# Changing an antibody Fv against a bacterial dihydrolipoamide acyltransferase

The target comes from the dihydrolipoamide acyltransferase component of a bacterial branched-chain alpha-keto acid dehydrogenase complex. Its site consists of strands and adjoining loops, where acidic side chains lie among hydrophobic ones.

Target sequence: MAEISFPLPDLGEGLIDATVLEWIVAVGDQVERNQPLVEVETTKSSLELPSPQAGKVLRIHGEPGDTINVGEELIVFEVADDTAGIVGTVPQEAAPKRRVRLSANLDED

Starting Fv: VH: EVQLVESGGGLVQPGRSLRLSCAASGFDFSKKAMHWVRQAPGKGLEWVSGIISRGTRTDYADSVKGRFTISRDNAKNSLYLQMNSLRAEDTALYYCAKRFYYDLTTGKAISYWGQGTLVTVSS VL: DIQMTQSPSSLSASVGDRVTITCRASQSIRNKLNWFQHKPGKAPKLLIYGASSLNSGVPSRFSGSGSGTDFTLTISSLQPEDFATYYCQQYVGVLARTFGQGTKLEIK

Binder residues are marked HC (heavy chain) or LC (light chain), and unmarked residues belong to the target. Numbering runs sequentially along each chain. All structures and binding effects here are computed by a predictive model, not measured. Each mutant is made from and compared with the parent sequence, the best design so far.

## LC arginine 30 to tyrosine

LC Arg30, in CDR-L1, forms a salt bridge with Glu22. With tyrosine there, the modelled interface deteriorates. The binder shifts and the ring finds no lasting contact, so the positive charge probably matters.

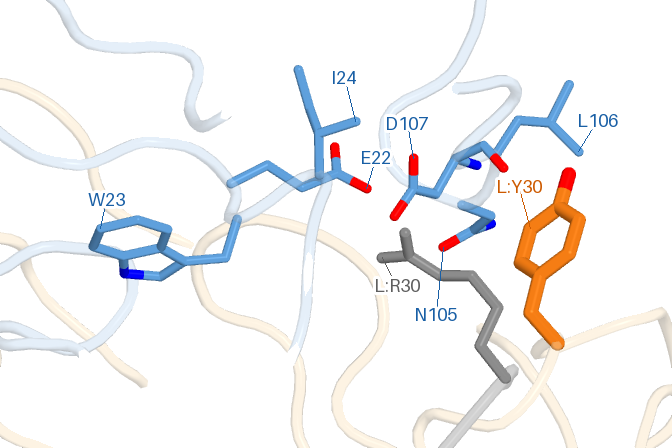
LC arginine 30 to tyrosine near Glu22 and Trp23, with the old side chain gray, the new one orange and target residues blue. In every panel, a dashed line is a polar contact in that particular model; only those that persist from model to model count as bonds in the text.

## HC tyrosine 102 to glutamate

HC Tyr102, in CDR-H3, rests against Arg59 and Ile60. The glutamate mutant is more likely to bind, by the model, and becomes the parent sequence.

Glutamate only grazes Val27, Arg59, Ile60 and Glu63. The binder repositions, giving LC Arg30 a hydrogen bond to the Trp23 backbone while HC Tyr101 leaves Glu63. The benefit may lie in that rearrangement.

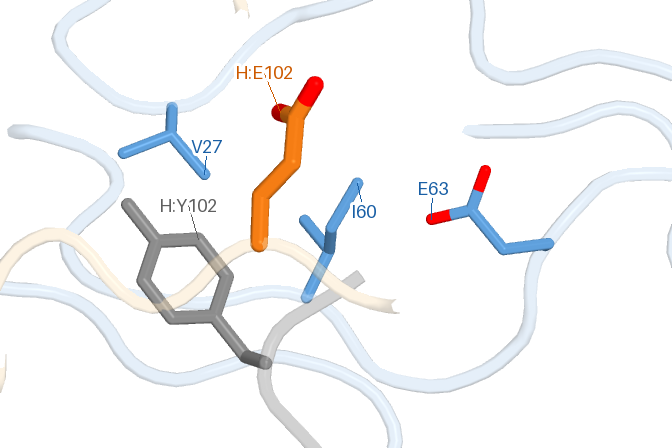
HC tyrosine 102 to glutamate near Val27, Ile60 and Glu63, with the old binder laid onto the new pose.

## HC lysine 31 to arginine, serine 53 to lysine, arginine 54 to lysine and arginine 57 to asparagine

HC Lys31, in CDR-H1, contacts Asp17, Thr67 and Asn69. In CDR-H2, HC Ser53 hydrogen-bonds to Gly65 and Thr67, HC Arg54 engages Asp17 and Thr19, and HC Arg57 meets Leu21 and Glu41.

The modelled interface deteriorates sharply. The binder moves, and these positions retain only contacts with Thr67, while LC Arg30 loses its Trp23 bond. Losing the salt bridges to Asp17 and Glu41 is probably costly, though no single change can be blamed.

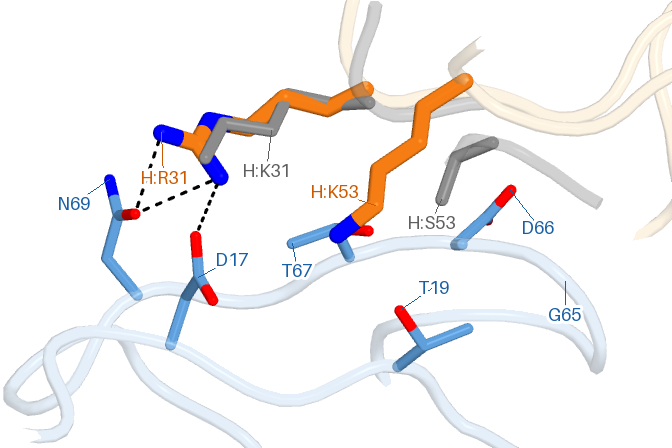
HC lysine 31 to arginine and serine 53 to lysine near Asp17, Gly65 and Thr67.

## HC leucine 104 to serine and LC valine 94 to leucine

HC Leu104 lies against Val27, and LC Val94, in CDR-L3, against Leu21. The modelled interface improves, and both changes enter the parent sequence.

HC Ser104 hydrogen-bonds to the Leu58 backbone, while the longer LC Leu94 covers Pro64 as well as Leu21. Either the polar bonding or the wider hydrophobic contact could be responsible.

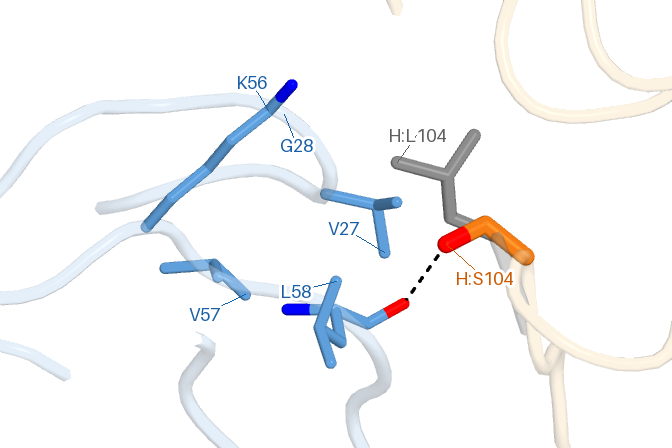
HC leucine 104 to serine near Val27 and Leu58.

## LC arginine 30 to tyrosine and glycine 93 to alanine

LC Arg30 now bonds to the Trp23 backbone, and LC Gly93 brushes Pro64. The model finds this mutant less likely to bind. Neither replacement holds a contact, and tyrosine again seems a poor substitute for arginine's long, flexible hydrogen-bond donor.

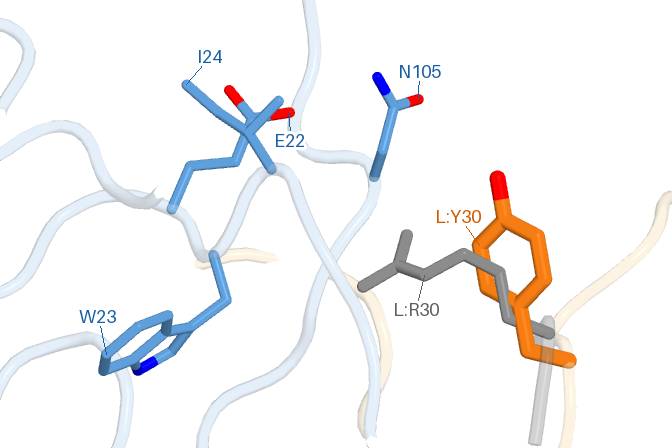
LC arginine 30 to tyrosine near Glu22 and Trp23.

## HC threonine 56 to lysine

HC Thr56 has a marginal contact with Glu41. Predicted binding is essentially unchanged, and the parent sequence stays. Lysine forms no salt bridge despite the nearby acid, and HC Arg54 loses its hydrogen bond to Thr19.

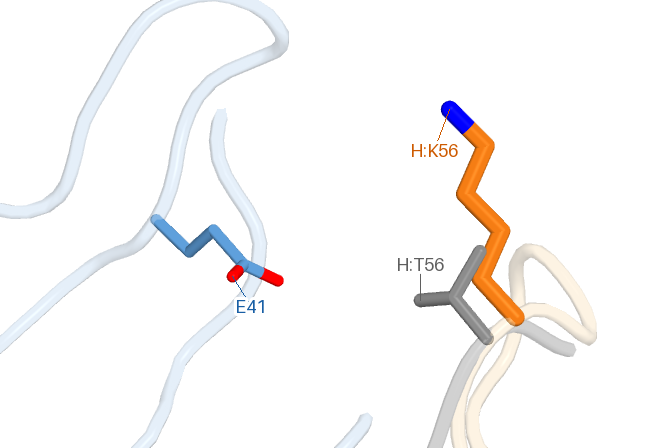
HC threonine 56 to lysine near Glu41.

## HC isoleucine 52 to histidine, tyrosine 101 to methionine, glutamate 102 to methionine and LC arginine 30 to phenylalanine

HC Ile52 sits on Gly65, HC Tyr101 and HC Glu102 skim the strand around Ile60, and LC Arg30 bonds to Trp23. Binding becomes far less likely, by the model.

Histidine still covers Gly65, but HC Met101 and LC Phe30 have no stable partner, and HC Met102 only grazes His61. HC Ser53 also loses its bond to the Thr67 backbone. The lost hydrogen bonds plausibly contribute.

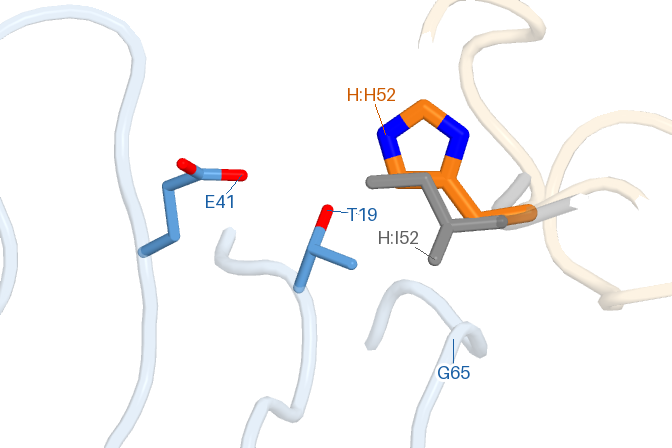
HC isoleucine 52 to histidine near Thr19, Glu41 and Gly65.

## HC arginine 54 to lysine, arginine 99 to tyrosine, tyrosine 101 to leucine and LC leucine 94 to phenylalanine

HC Arg54 engages Asp17 and Thr19, HC Arg99 pairs with Glu63, HC Tyr101 skims Ile60 and His61, and LC Leu94 covers Leu21 and Pro64. The modelled interface holds level, so the parent sequence is retained.

HC Lys54 keeps only the Asp17 salt bridge, HC Tyr99 grazes Glu63, and HC Leu101 makes no lasting contact. These losses may be offset as LC Phe94 extends to Gly65 and HC Lys98 pairs with Glu63 and Asp66.

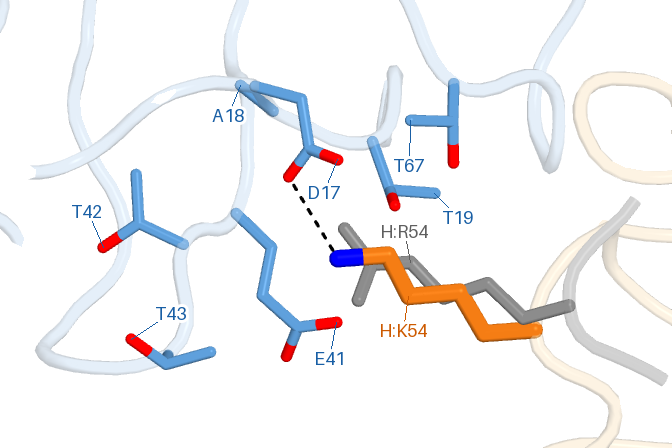
HC arginine 54 to lysine near Asp17 and Thr19.

## HC arginine 54 to glutamine, arginine 57 to tyrosine, phenylalanine 100 to histidine and LC leucine 94 to phenylalanine

The two arginines pair with Asp17 and Glu41, HC Phe100 brushes Glu63, and LC Leu94 covers Leu21 and Pro64. This mutant is much less likely to bind, by the model, which cannot place it reliably. New contacts are therefore unknown, but removing both positive charges is a plausible cause.

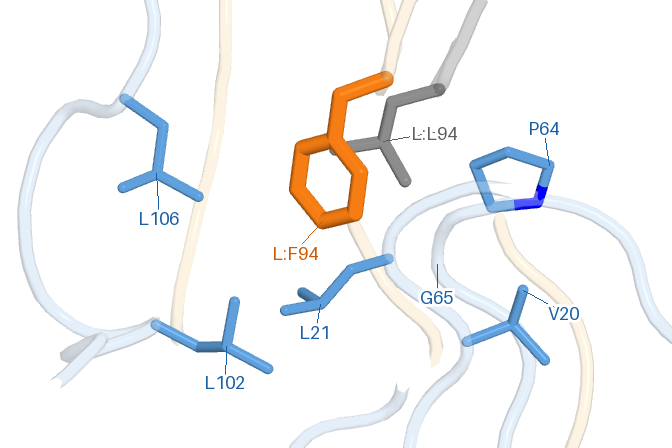
LC leucine 94 to phenylalanine near Leu21, Pro64 and Gly65.

## HC arginine 57 to tyrosine and glutamate 102 to glutamine

HC Arg57 lies along Leu21 and pairs with Glu41, while HC Glu102 lightly contacts Val27, Arg59 and Ile60. Together, the changes make the modelled interface deteriorate.

Tyrosine offers Glu41 only a neutral hydrogen bond and leaves Leu21. Glutamine's contacts remain faint, though HC Tyr101 regains Glu63. The missing salt bridge is the likeliest explanation.

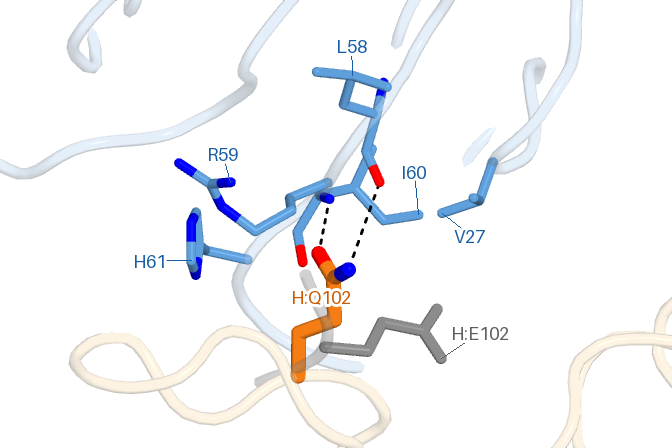
HC glutamate 102 to glutamine near Val27, Arg59 and Ile60.

## LC serine 53 to threonine

LC Ser53, in CDR-L2, has no persistent contact with the target. The model sees no real difference, and the change is not kept. Threonine makes no contact either.

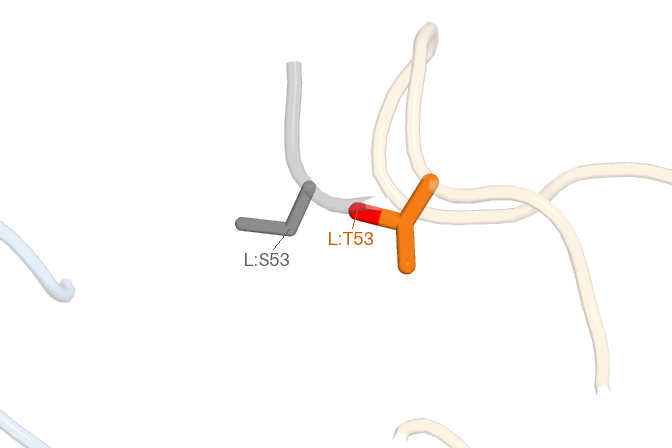
LC serine 53 to threonine, with no target residue close enough to be drawn.

## HC serine 53 to threonine

HC Ser53 lies against Asp66 and hydrogen-bonds to the Gly65 backbone and to both backbone and side chain of Thr67. Adding a methyl group makes the modelled interface deteriorate severely.

Threonine keeps the main-chain bond with Gly65 and the bond to the Thr67 side chain, but loses the others. Its branch probably keeps the hydroxyl from settling against the target's backbone.

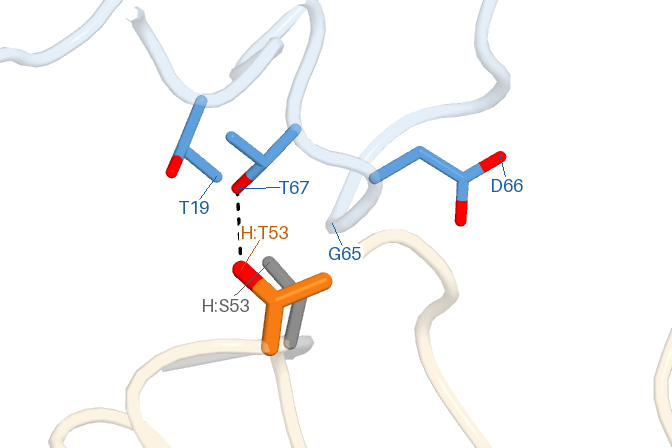
HC serine 53 to threonine near Gly65, Asp66 and Thr67.

## HC isoleucine 52 to valine, arginine 54 to isoleucine, serine 104 to lysine and LC leucine 94 to tyrosine

HC Ile52 covers Gly65, HC Arg54 engages Asp17 and Thr19, HC Ser104 bonds to Leu58, and LC Leu94 covers Leu21 and Pro64. The predicted likelihood of binding falls steeply, and no trustworthy binding arrangement emerges. Isoleucine cannot pair with Asp17, which may contribute, but the four effects are inseparable.

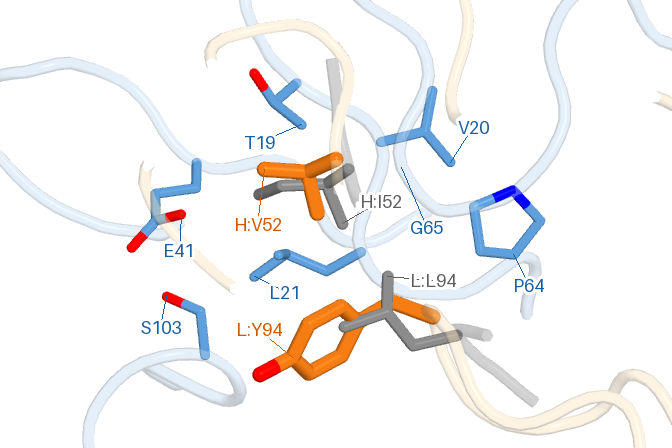
LC leucine 94 to tyrosine and HC isoleucine 52 to valine near Leu21, Pro64 and Gly65.

## HC arginine 57 to lysine and tyrosine 101 to glutamate

HC Arg57 meets Leu21 and Glu41, while HC Tyr101 skims Ile60 and His61. The mutant is about as likely to bind, by the model, and is set aside. Lysine preserves both contacts, suggesting that a long, positive side chain suffices. HC Glu101 gives up only faint ones.

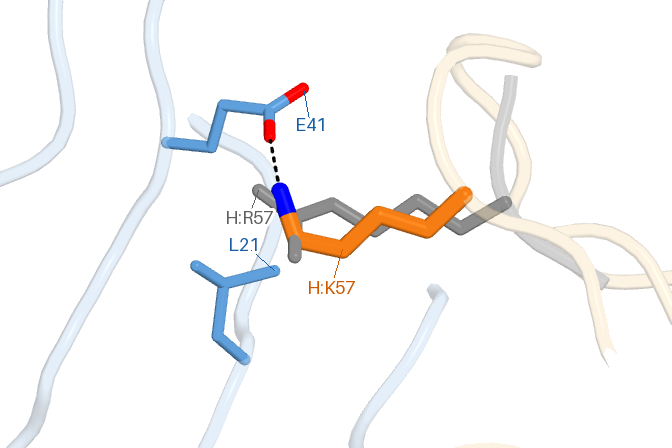
HC arginine 57 to lysine near Leu21 and Glu41.

## LC glycine 93 to isoleucine

LC Gly93 brushes Pro64. Isoleucine leaves the design less likely to bind, by the model, and, like alanine, makes no stable contact. The contacts explain little here; the loop may need glycine's backbone freedom.

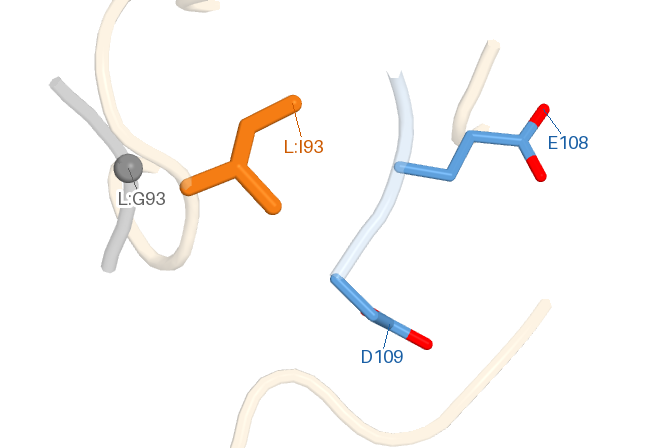
LC glycine 93 to isoleucine near Glu108 and Asp109.

## HC lysine 31 to histidine, tyrosine 101 to leucine, glutamate 102 to phenylalanine and LC serine 53 to threonine

HC Lys31 contacts Asp17, Thr67 and Asn69. HC Tyr101 and HC Glu102 skim the strand around Ile60, and LC Ser53 has no partner. The modelled interface improves, and all four changes are kept.

Histidine retains Thr67 and Asn69 but not Asp17. HC Leu101 now nestles against Ile60, Gly62 and Glu63, HC Phe102 against Arg59 and His61, and LC Thr53 brushes Val27. Elsewhere, LC Tyr49 meets Val27, LC Lys32 bonds to the Trp23 backbone, and HC Lys98 replaces HC Lys32 as Asp66's partner. HC Ser53 loses contact with Asp66 and the Thr67 backbone.

Closer CDR-H3 packing may outweigh the losses. It seems to depend on the combination, since HC Leu101 made no lasting contact earlier.

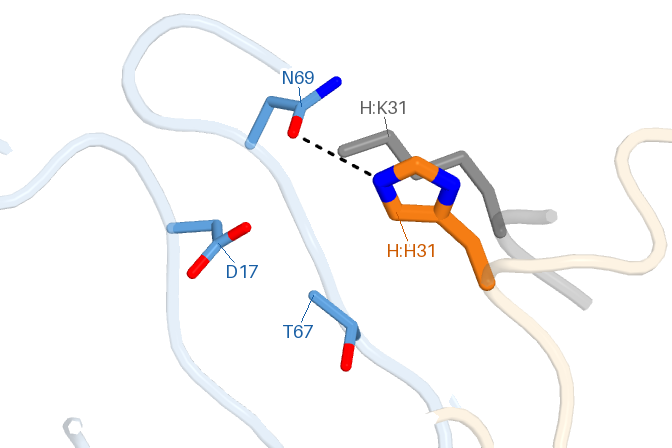
HC lysine 31 to histidine near Asp17, Thr67 and Asn69.

## The resulting design

That mutant is the best overall, with a confidently modelled interface, and is predicted to be far more likely to bind than the starting Fv. It carries HC His31, HC Leu101, HC Phe102, HC Ser104, LC Thr53 and LC Leu94.

Its sequence: VH: EVQLVESGGGLVQPGRSLRLSCAASGFDFSHKAMHWVRQAPGKGLEWVSGIISRGTRTDYADSVKGRFTISRDNAKNSLYLQMNSLRAEDTALYYCAKRFLFDSTTGKAISYWGQGTLVTVSS VL: DIQMTQSPSSLSASVGDRVTITCRASQSIRNKLNWFQHKPGKAPKLLIYGASTLNSGVPSRFSGSGSGTDFTLTISSLQPEDFATYYCQQYVGLLARTFGQGTKLEIK

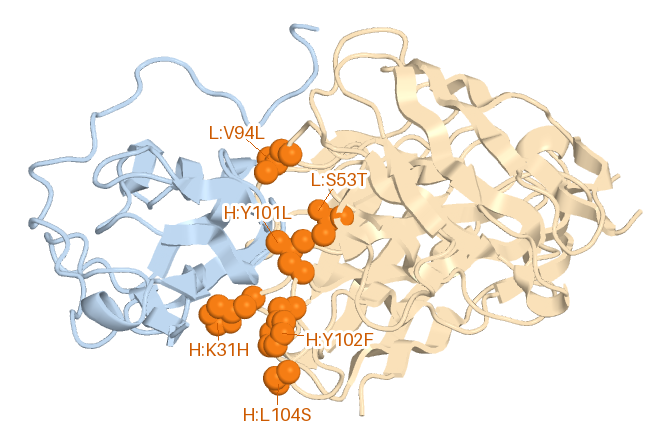
The whole complex, with the target pale blue, the binder pale orange and side chains that differ from the start as orange spheres.

## What the target wants from a binder

The predictions favor positive side chains facing the target's acids: HC Arg54 at Asp17, HC Arg57 at Glu41, HC Lys98 at Asp66, HC Arg99 at Glu63, and LC Arg30 at Glu22. Lysine can keep the salt bridge at HC 54 or 57. Along Gly65 to Asn69, they favor a small, unbranched serine at HC 53, supported by hydrogen bonds from HC His31 and the HC Ala33 backbone.

Hydrophobic packing completes the modelled interface, with HC Ile52 on Gly65, LC Leu94 on Leu21 and Pro64, and HC Leu101 and HC Phe102 along Arg59 to Glu63, although these residues are never tested alone.

The predictions disfavor aromatic rings at LC 30, replacement of LC Gly93, and anything larger than serine at HC 53. Every mutant that removes the positive charge at HC 54 or 57 also fares worse in the model, though always alongside other changes.